Side-chain swaps in a minibinder against a Streptomyces SH3 domain-containing protein

The starting design is an 83-residue minibinder that rests its first and third helices against a mostly loop-built surface of its target, an SH3 domain-containing protein from Streptomyces.

Target sequence: MCTALIFAVSQTAAYAGGPYLWANDSHIGKRLTVCAATLDVRSSYGGTAFAHLTQGETFTVHQNYAEFGSEYVRGFAWGTVNTEGYVQNGWFCF

Starting design: MSEQEIYFQLYRFLIAVIKEYKERGESIEENVEEIADEVLERFDEWAAEGGEKNVGSVVSEAQREAFVMNMLKQYIAYEKSKQ

Co-folded model of the target and the binder:
Amino acid sequence: MCTALIFAVSQTAAYAGGPYLWANDSHIGKRLTVCAATLDVRSSYGGTAFAHLTQGETFTVHQNYAEFGSEYVRGFAWGTVNTEGYVQNGWFCF
Amino acid sequence: MSEQEIYFQLYRFLIAVIKEYKERGESIEENVEEIADEVLERFDEWAAEGGEKNVGSVVSEAQREAFVMNMLKQYIAYEKSKQ
């Protein structure tokens, strides 16, 4: 079994349910995949949810509000509503 | 507490601990395990003081540790990209 050779690039044994990507300024303009079961899409920074994304749907990051990744990021939610909105950071797939 | 709120609070403690290390002139990259331990300890104390008994059933201790370690790695990479 050659598992270690394939994963030698970035990981030891793969972590089931592994850590999630926290978007920072380098991700502005990038389309990230949602890894949480659901991710609320909000009308303002930290505000009320009006929609949600599900795991596997995507979010294009447009704006970050802190030095290395704000608690919420603004961008385009690609899913049920296909609209600009704010989502909680830290739920993206690598 | 929801899963999202748990990770949100962990992030806040992480930022606070990182700032304290930087203010003391101490390396983040050289102290990853120490920083992670302090973040997790502060979170546990905060949750216990606030009466949050269900944290482990929502996000296990191992998952919280993995999140904090992942965030530290991402922080270090981001800071290096700014140099």

From helix 1, the binder's Glu3, Gln4 and Tyr7 gather around target Trp91, while Phe8, Tyr11 and Arg12 meet target Glu71. From helix 3, Gln74 hydrogen bonds to the target backbone at Tyr20 and Trp22, and Tyr78 does so at Glu67. Both helices touch the target's Trp22 and Phe68.

All structures and outcomes here are computed predictions, plausible but untested by experiment. Each mutant is built from and compared with the working design, the best one so far.

1. Q: In helix 1, Tyr7 lies against target Trp91, Tyr11 touches target Trp22 and Glu71 and hydrogen bonds to the Gly69 backbone, and Ile15 meets target Phe68. What happens with phenylalanine in place of both tyrosines and methionine in place of Ile15? A: Computed binding goes up, and this mutant becomes the working design. The packing partners remain, Phe11 trades the hydrogen bond for contact with target Phe68, and binder Gln4 gains hydrogen bonds to target Arg42 and Tyr72. Better nonpolar packing may be responsible, though no single swap can be credited.

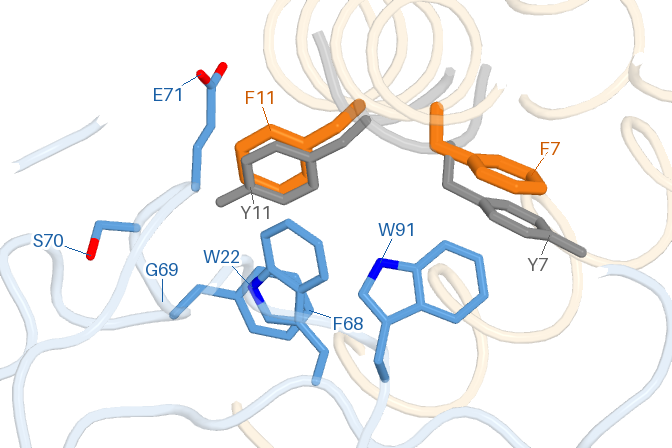
Phenylalanine in place of Tyr7 and Tyr11, with old side chains gray, new ones orange, and target residues including Trp22, Phe68 and Trp91 blue. Each close-up shows one of several predicted models, with close polar atoms joined by dashes; the text follows the consensus of the predictions, so the two can differ.

2. Q: Binder Arg12, in helix 1, forms a salt bridge with target Glu71. How does asparagine in place of Arg12 fare? A: It ranks far lower, and the binder has no reliable placement on the target. Asparagine is short and neutral, so losing the charge pair is the likely cause.

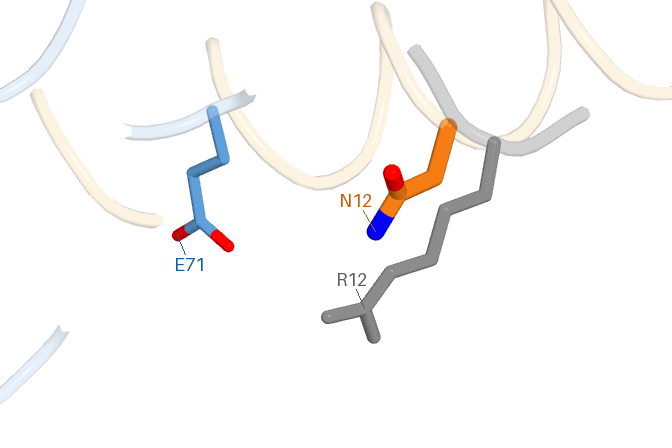
Asparagine in place of Arg12, beside target Glu71.

3. Q: Phe7 in helix 1 rests on target Trp91. What does glycine in place of Phe7 do? A: Computed binding goes down. Gly7 only grazes Trp91, and binder Gln4 loses its bonds to target Arg42 and Tyr72, although binder Lys82 gains a salt bridge to target Glu67. Glycine probably leaves the indole ring uncovered and may also loosen the helix.

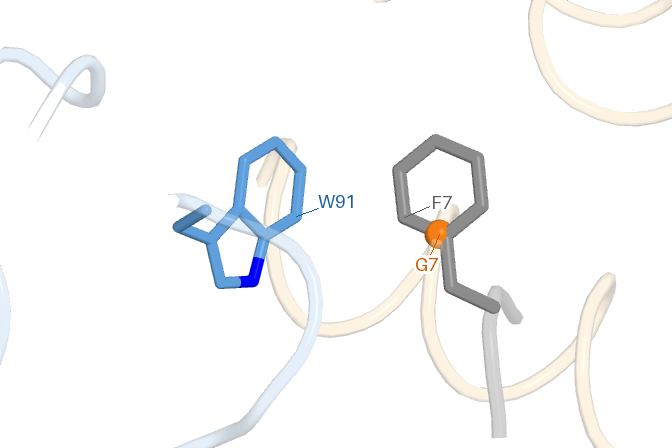
Glycine in place of Phe7, next to target Trp91.

4. Q: Binder Arg12 pairs with target Glu71, while in helix 3 Tyr75 touches target Phe68 and Lys82 pairs with target Asp25. What follows from proline in place of Arg12, phenylalanine in place of Tyr75 and serine in place of Lys82? A: The calculation strongly disfavors this mutant and finds no dependable complex. Two salt-bridging side chains are gone and proline tends to break helices, but these possible costs cannot be separated.

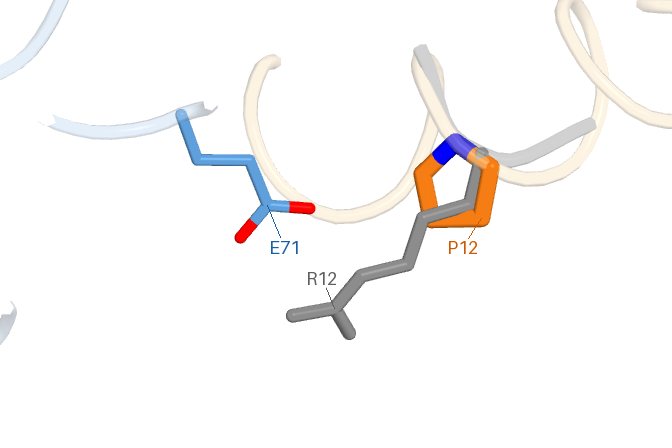
Proline in place of Arg12, overlaid on the working design's pose near target Glu71.

5. Q: Glu3, at the start of helix 1, only brushes target Tyr15 and Trp91 in the working design. How does arginine in place of Glu3 compare? A: Computed binding drops sharply, and the binder's position becomes uncertain. Such light contacts do not explain this. One possibility is that glutamate stabilizes the helix's amino end, where positive charge is less welcome.

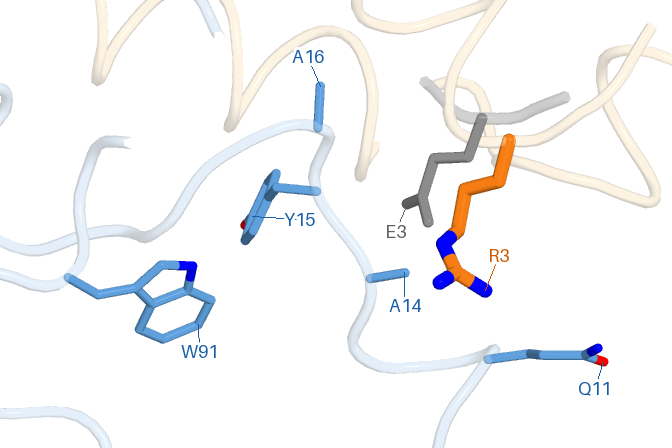
Arginine in place of Glu3, with target Tyr15, Ala16 and Trp91.

6. Q: Met15 in helix 1 leans on target Phe68. What is the effect of histidine in place of Met15? A: The mutant ranks much lower, with no settled arrangement on the target. Isoleucine and methionine both pack here, which suggests that Phe68 prefers a nonpolar chain to a rigid, polar ring.

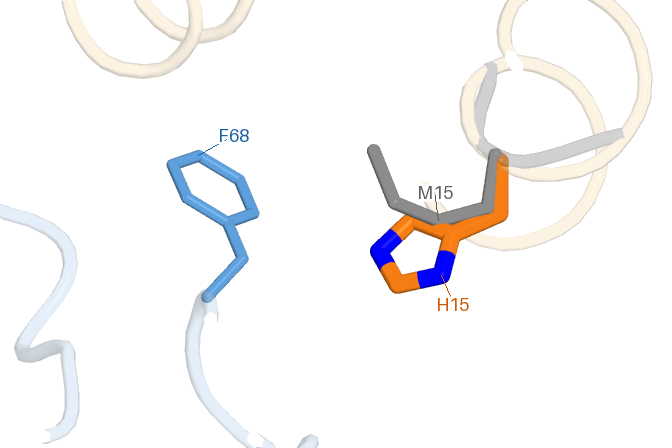
Histidine in place of Met15, superimposed on the working design's pose beside target Phe68.

7. Q: In helix 1, Phe8 touches target Glu71, Tyr72 and Gln88, and Phe11 touches target Trp22, Phe68 and Glu71. What about glutamine in place of Phe8 with tyrosine in place of Phe11? A: The pair is computed to be highly unfavorable, and no trustworthy pose emerges. Both swaps add polarity within the interface. The starting design accommodates Tyr11, which casts some suspicion on Gln8, but neither swap is tested alone.

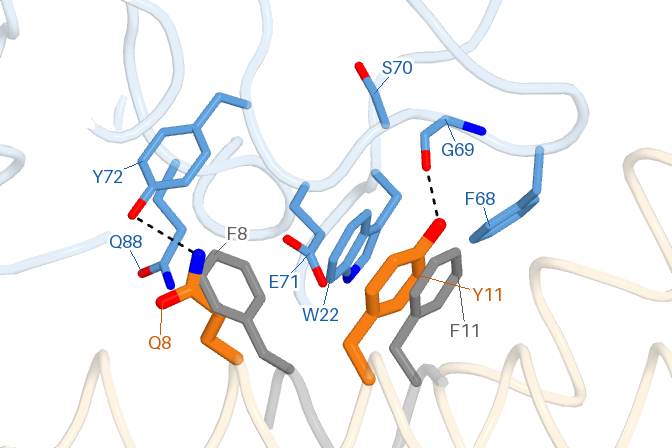
Glutamine in place of Phe8 and tyrosine in place of Phe11, among target Trp22, Phe68, Glu71, Tyr72 and Gln88.

8. Q: Val17 in helix 1 makes no lasting contact with the target. Where does alanine in place of Val17 rank? A: Far lower, and the model cannot place the binder with any certainty. Interface contacts offer no explanation; valine may help hold the binder's own helices together.

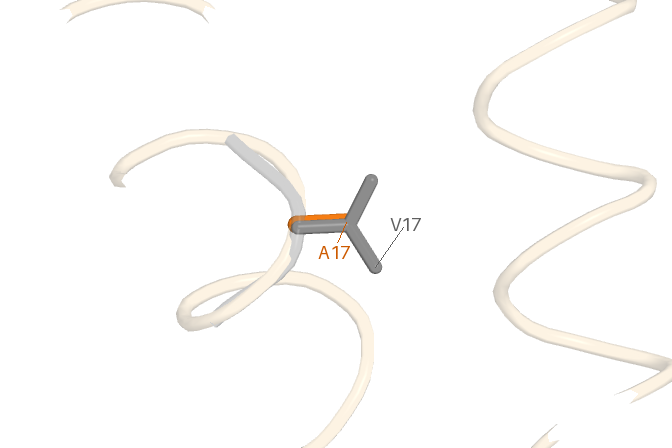
Alanine in place of Val17, overlaid on the working design's pose, with no target residue near enough to draw.

9. Q: Binder Phe7 covers target Trp91, while Phe67 in helix 3 has no regular target partner. What comes of glutamine in place of Phe7 and arginine in place of Phe67? A: The calculation favors the pair, and both swaps carry forward. Gln7 still lies on Trp91 and adds a hydrogen bond to the backbone of target Gly90, while Arg67 skims target Gly17, Tyr20 and Trp91. Binder Gln4 trades its bonds to target Arg42 and Tyr72 for packing on Trp91, binder Phe8 loses contact with Tyr72, and binder Lys82 pairs with target Glu67. The new backbone bond plausibly helps, though either swap could contribute.

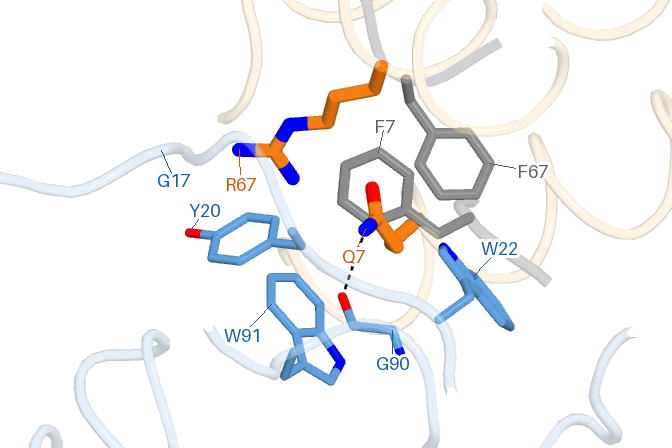
Glutamine in place of Phe7 and arginine in place of Phe67, with target Gly17, Tyr20, Gly90 and Trp91.

10. Q: Glu26, in a binder loop, has no consistent target contact, and Asn70 in helix 3 hydrogen bonds to the backbone of target Tyr20. How do leucine in place of Glu26 and serine in place of Asn70 fare? A: This mutant ranks higher and becomes the working design. Leu26 finds no target partner either, Ser70 lightly touches target Pro19, Tyr20 and Phe94, and binder Glu79 comes near the like-charged target Glu67. These contacts do not account for the gain.

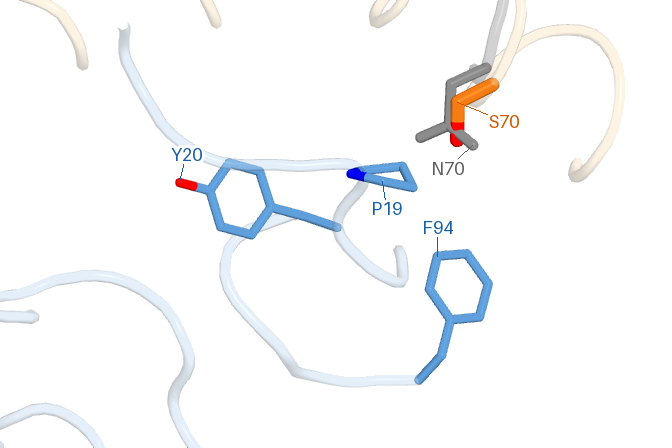
Serine in place of Asn70, near target Pro19, Tyr20 and Phe94.

11. Q: Binder Glu3 now lies against target Trp91. Gln74 in helix 3 bonds to the backbone of target Tyr20 and Trp22 and nestles among Leu21, Trp22, Phe68 and Phe94. What happens with arginine in place of both Glu3 and Gln74? A: Computed binding falls steeply, leaving no credible pose. Arginine may fit poorly in Gln74's niche, but Arg3 is already damaging alone in mutant 5 and could explain the result.

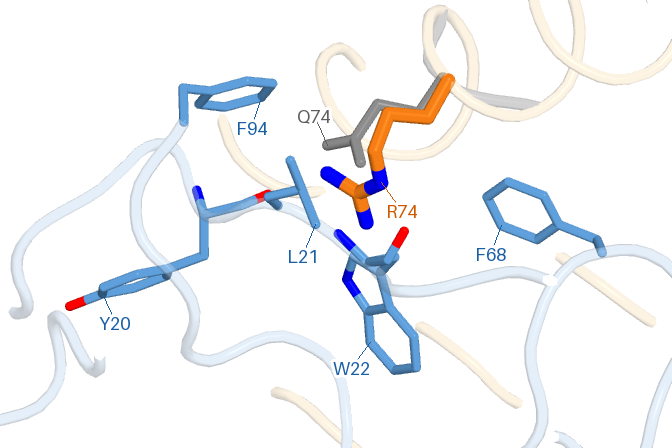
Arginine in place of Gln74, set onto the working design's pose among target Tyr20, Trp22, Phe68 and Phe94.

12. Q: In helix 1, Gln4 touches target Gln88 and Trp91 and bonds through its backbone to Gln88, while Phe8 meets target Glu71, Tyr72 and Gln88. What do tyrosine in place of Gln4 and lysine in place of Phe8 do? A: They are strongly disfavored by the calculation, and the complex is poorly defined. Tyrosine may crowd its neighbors, or lysine may be costly to bury, even near a glutamate.

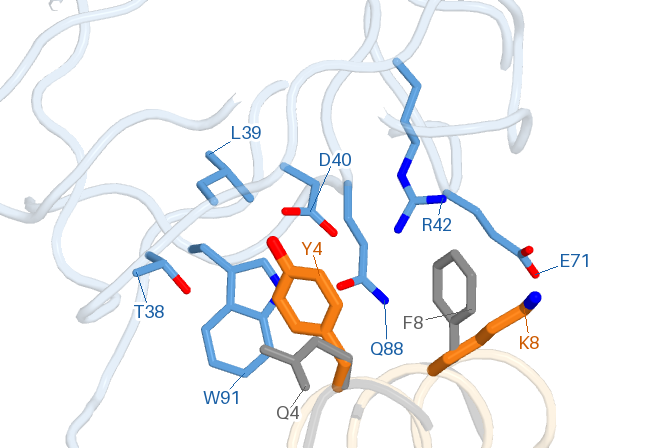
Tyrosine in place of Gln4 and lysine in place of Phe8, overlaid on the working design's pose near target Glu71, Gln88 and Trp91.

13. Q: Binder Glu3 and Gln4 both touch target Trp91, and Gln4 also holds target Gln88. How does valine in place of Glu3 with aspartate in place of Gln4 compare? A: It ranks far lower. Val3 still touches Trp91, and Asp4 keeps its packing and backbone bond with Gln88 but no longer reaches Trp91. That loss, or the new charge at position 4, may be costly, as may removing Glu3.

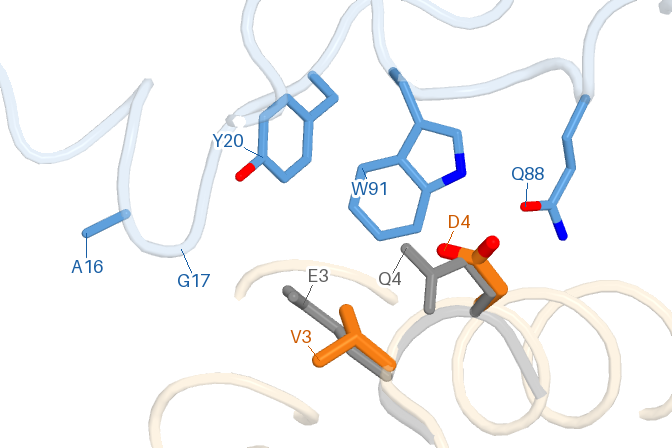
Valine in place of Glu3 and aspartate in place of Gln4, with target Gln88 and Trp91.

14. Q: Binder Phe11 contacts target Trp22, Phe68 and Glu71. Tyr78 in helix 3 lies on target Asn24, Glu67 and Phe68 and bonds to the Glu67 backbone. What results from leucine in place of Phe11 and tryptophan in place of Tyr78? A: Computed binding goes down. Trp78 keeps the tyrosine's contacts and adds a hydrogen bond to target Asp25, which also pairs with binder Lys82. However, Leu11 retains only Trp22, binder Met71 loses target Trp22, and binder Gln74 loses target Phe68. Thinner central packing seems to outweigh the added polar contacts.

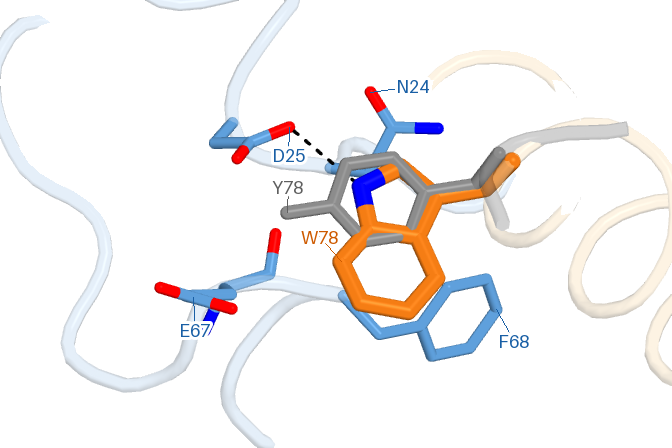
Tryptophan in place of Tyr78, beside target Asn24, Asp25, Glu67 and Phe68.

15. Q: Binder Gln7 engages target Gly90 and Trp91, and binder Tyr78 spans target Asn24, Glu67 and Phe68. What about isoleucine in place of Gln7 and arginine in place of Tyr78? A: The combination is computed to be very unfavorable, with no reliable docking. Isoleucine's side chain cannot hydrogen bond to Gly90 and arginine lacks an aromatic ring, so either swap could be responsible.

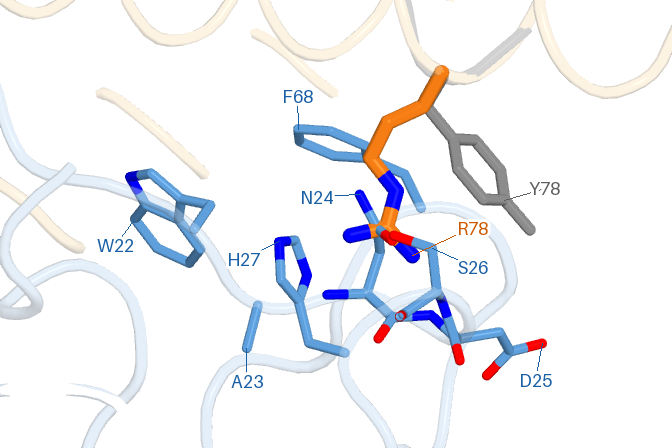
Arginine in place of Tyr78, superimposed on the working design's pose near target Trp22, Asn24, Asp25 and Phe68.

16. Q: Binder Glu3 sits on target Trp91, and binder Tyr78 on target Asn24, Glu67 and Phe68. Where does a mutant with phenylalanine in place of Glu3 and asparagine in place of Tyr78 rank? A: Much lower, and its placement is unresolved. Asparagine is probably too short to reproduce tyrosine's contacts, although every other mutant lacking Glu3 also fares badly.

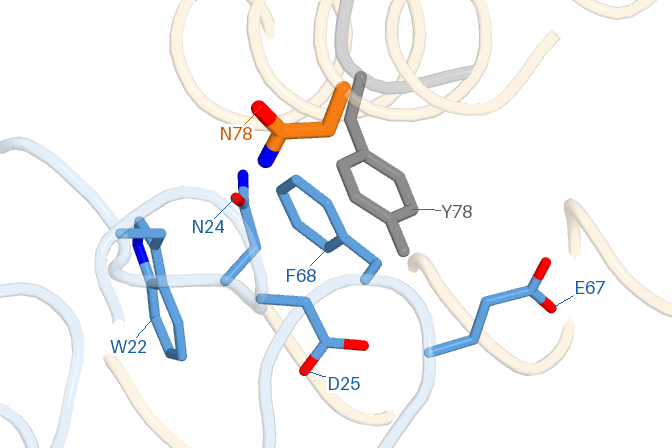
Asparagine in place of Tyr78, set onto the working design's pose beside target Asn24, Glu67 and Phe68.

17. Q: Phe8 in helix 1 presses against target Glu71, Tyr72 and Gln88. What does methionine in place of Phe8 do? A: Computed binding goes up, and the swap is kept. Met8 touches the same residues, so the contacts alone do not explain the gain. A flexible side chain may fit more comfortably while remaining nonpolar, unlike the glutamine and lysine tried here.

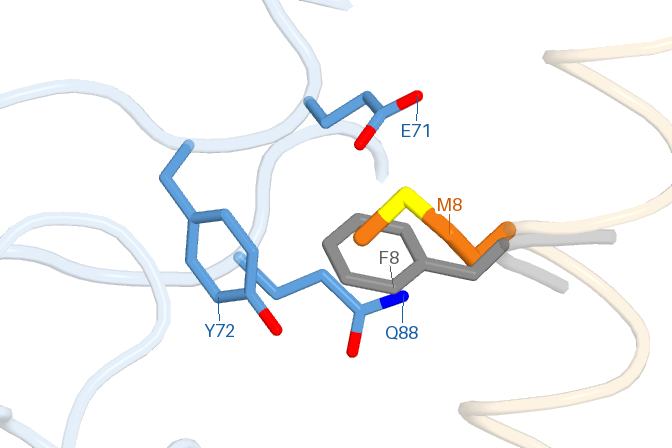
Methionine in place of Phe8, with target Glu71, Tyr72 and Gln88.

Mutant 17 is the best design overall, ranking far above the start with a confidently predicted interface. It accumulates the swaps of mutants 1, 9, 10 and 17, and so carries Gln7, Met8, Phe11, Met15, Leu26, Arg67 and Ser70.

Final design: MSEQEIQMQLFRFLMAVIKEYKERGLSIEENVEEIADEVLERFDEWAAEGGEKNVGSVVSEAQREARVMSMLKQYIAYEKSKQ

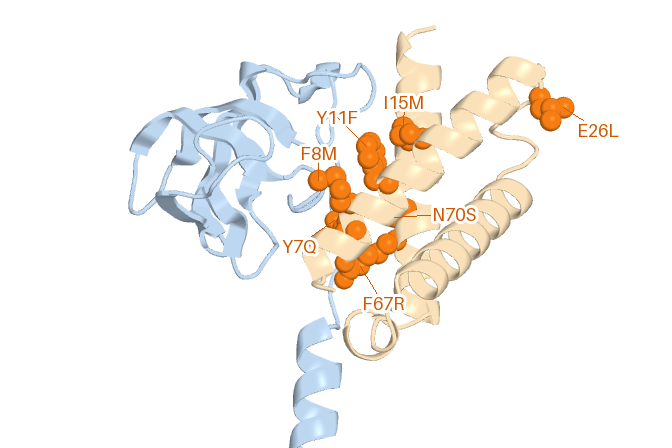
The whole final complex, with the target pale blue, the binder pale orange, and side chains that differ from the start as orange spheres.

The predictions favor a binder that covers the target's Trp22, Phe68 and Trp91 while hydrogen bonding to nearby loop backbone. In the middle of helix 1, that means nonpolar side chains: flexible methionine at positions 8 and 15 and an aromatic ring at 11, alongside Arg12 to pair with target Glu71. Around target Trp91, the favored binder residues are Glu3, Gln4 and Gln7, all polar but long enough to lie against the ring.

On helix 3, the best-ranked designs keep Gln74 and Tyr78, each combining packing with hydrogen bonding to the target backbone, though neither is swapped alone. Binder Met71 and Tyr75 add cover for target Trp22 and Phe68, and binder Lys82 offers a positive charge to target Glu67 or Asp25.

Among single swaps in the binder, the predictions disfavor arginine at 3, glycine at 7, asparagine at 12, histidine at 15 and, despite its lack of target contact, shortening Val17. Combined swaps argue less directly against proline within helix 1, polar residues at 8, a smaller side chain at 11 and loss of the ring at 78. Extra polar contacts do not appear to repay lost packing on the target's aromatic residues.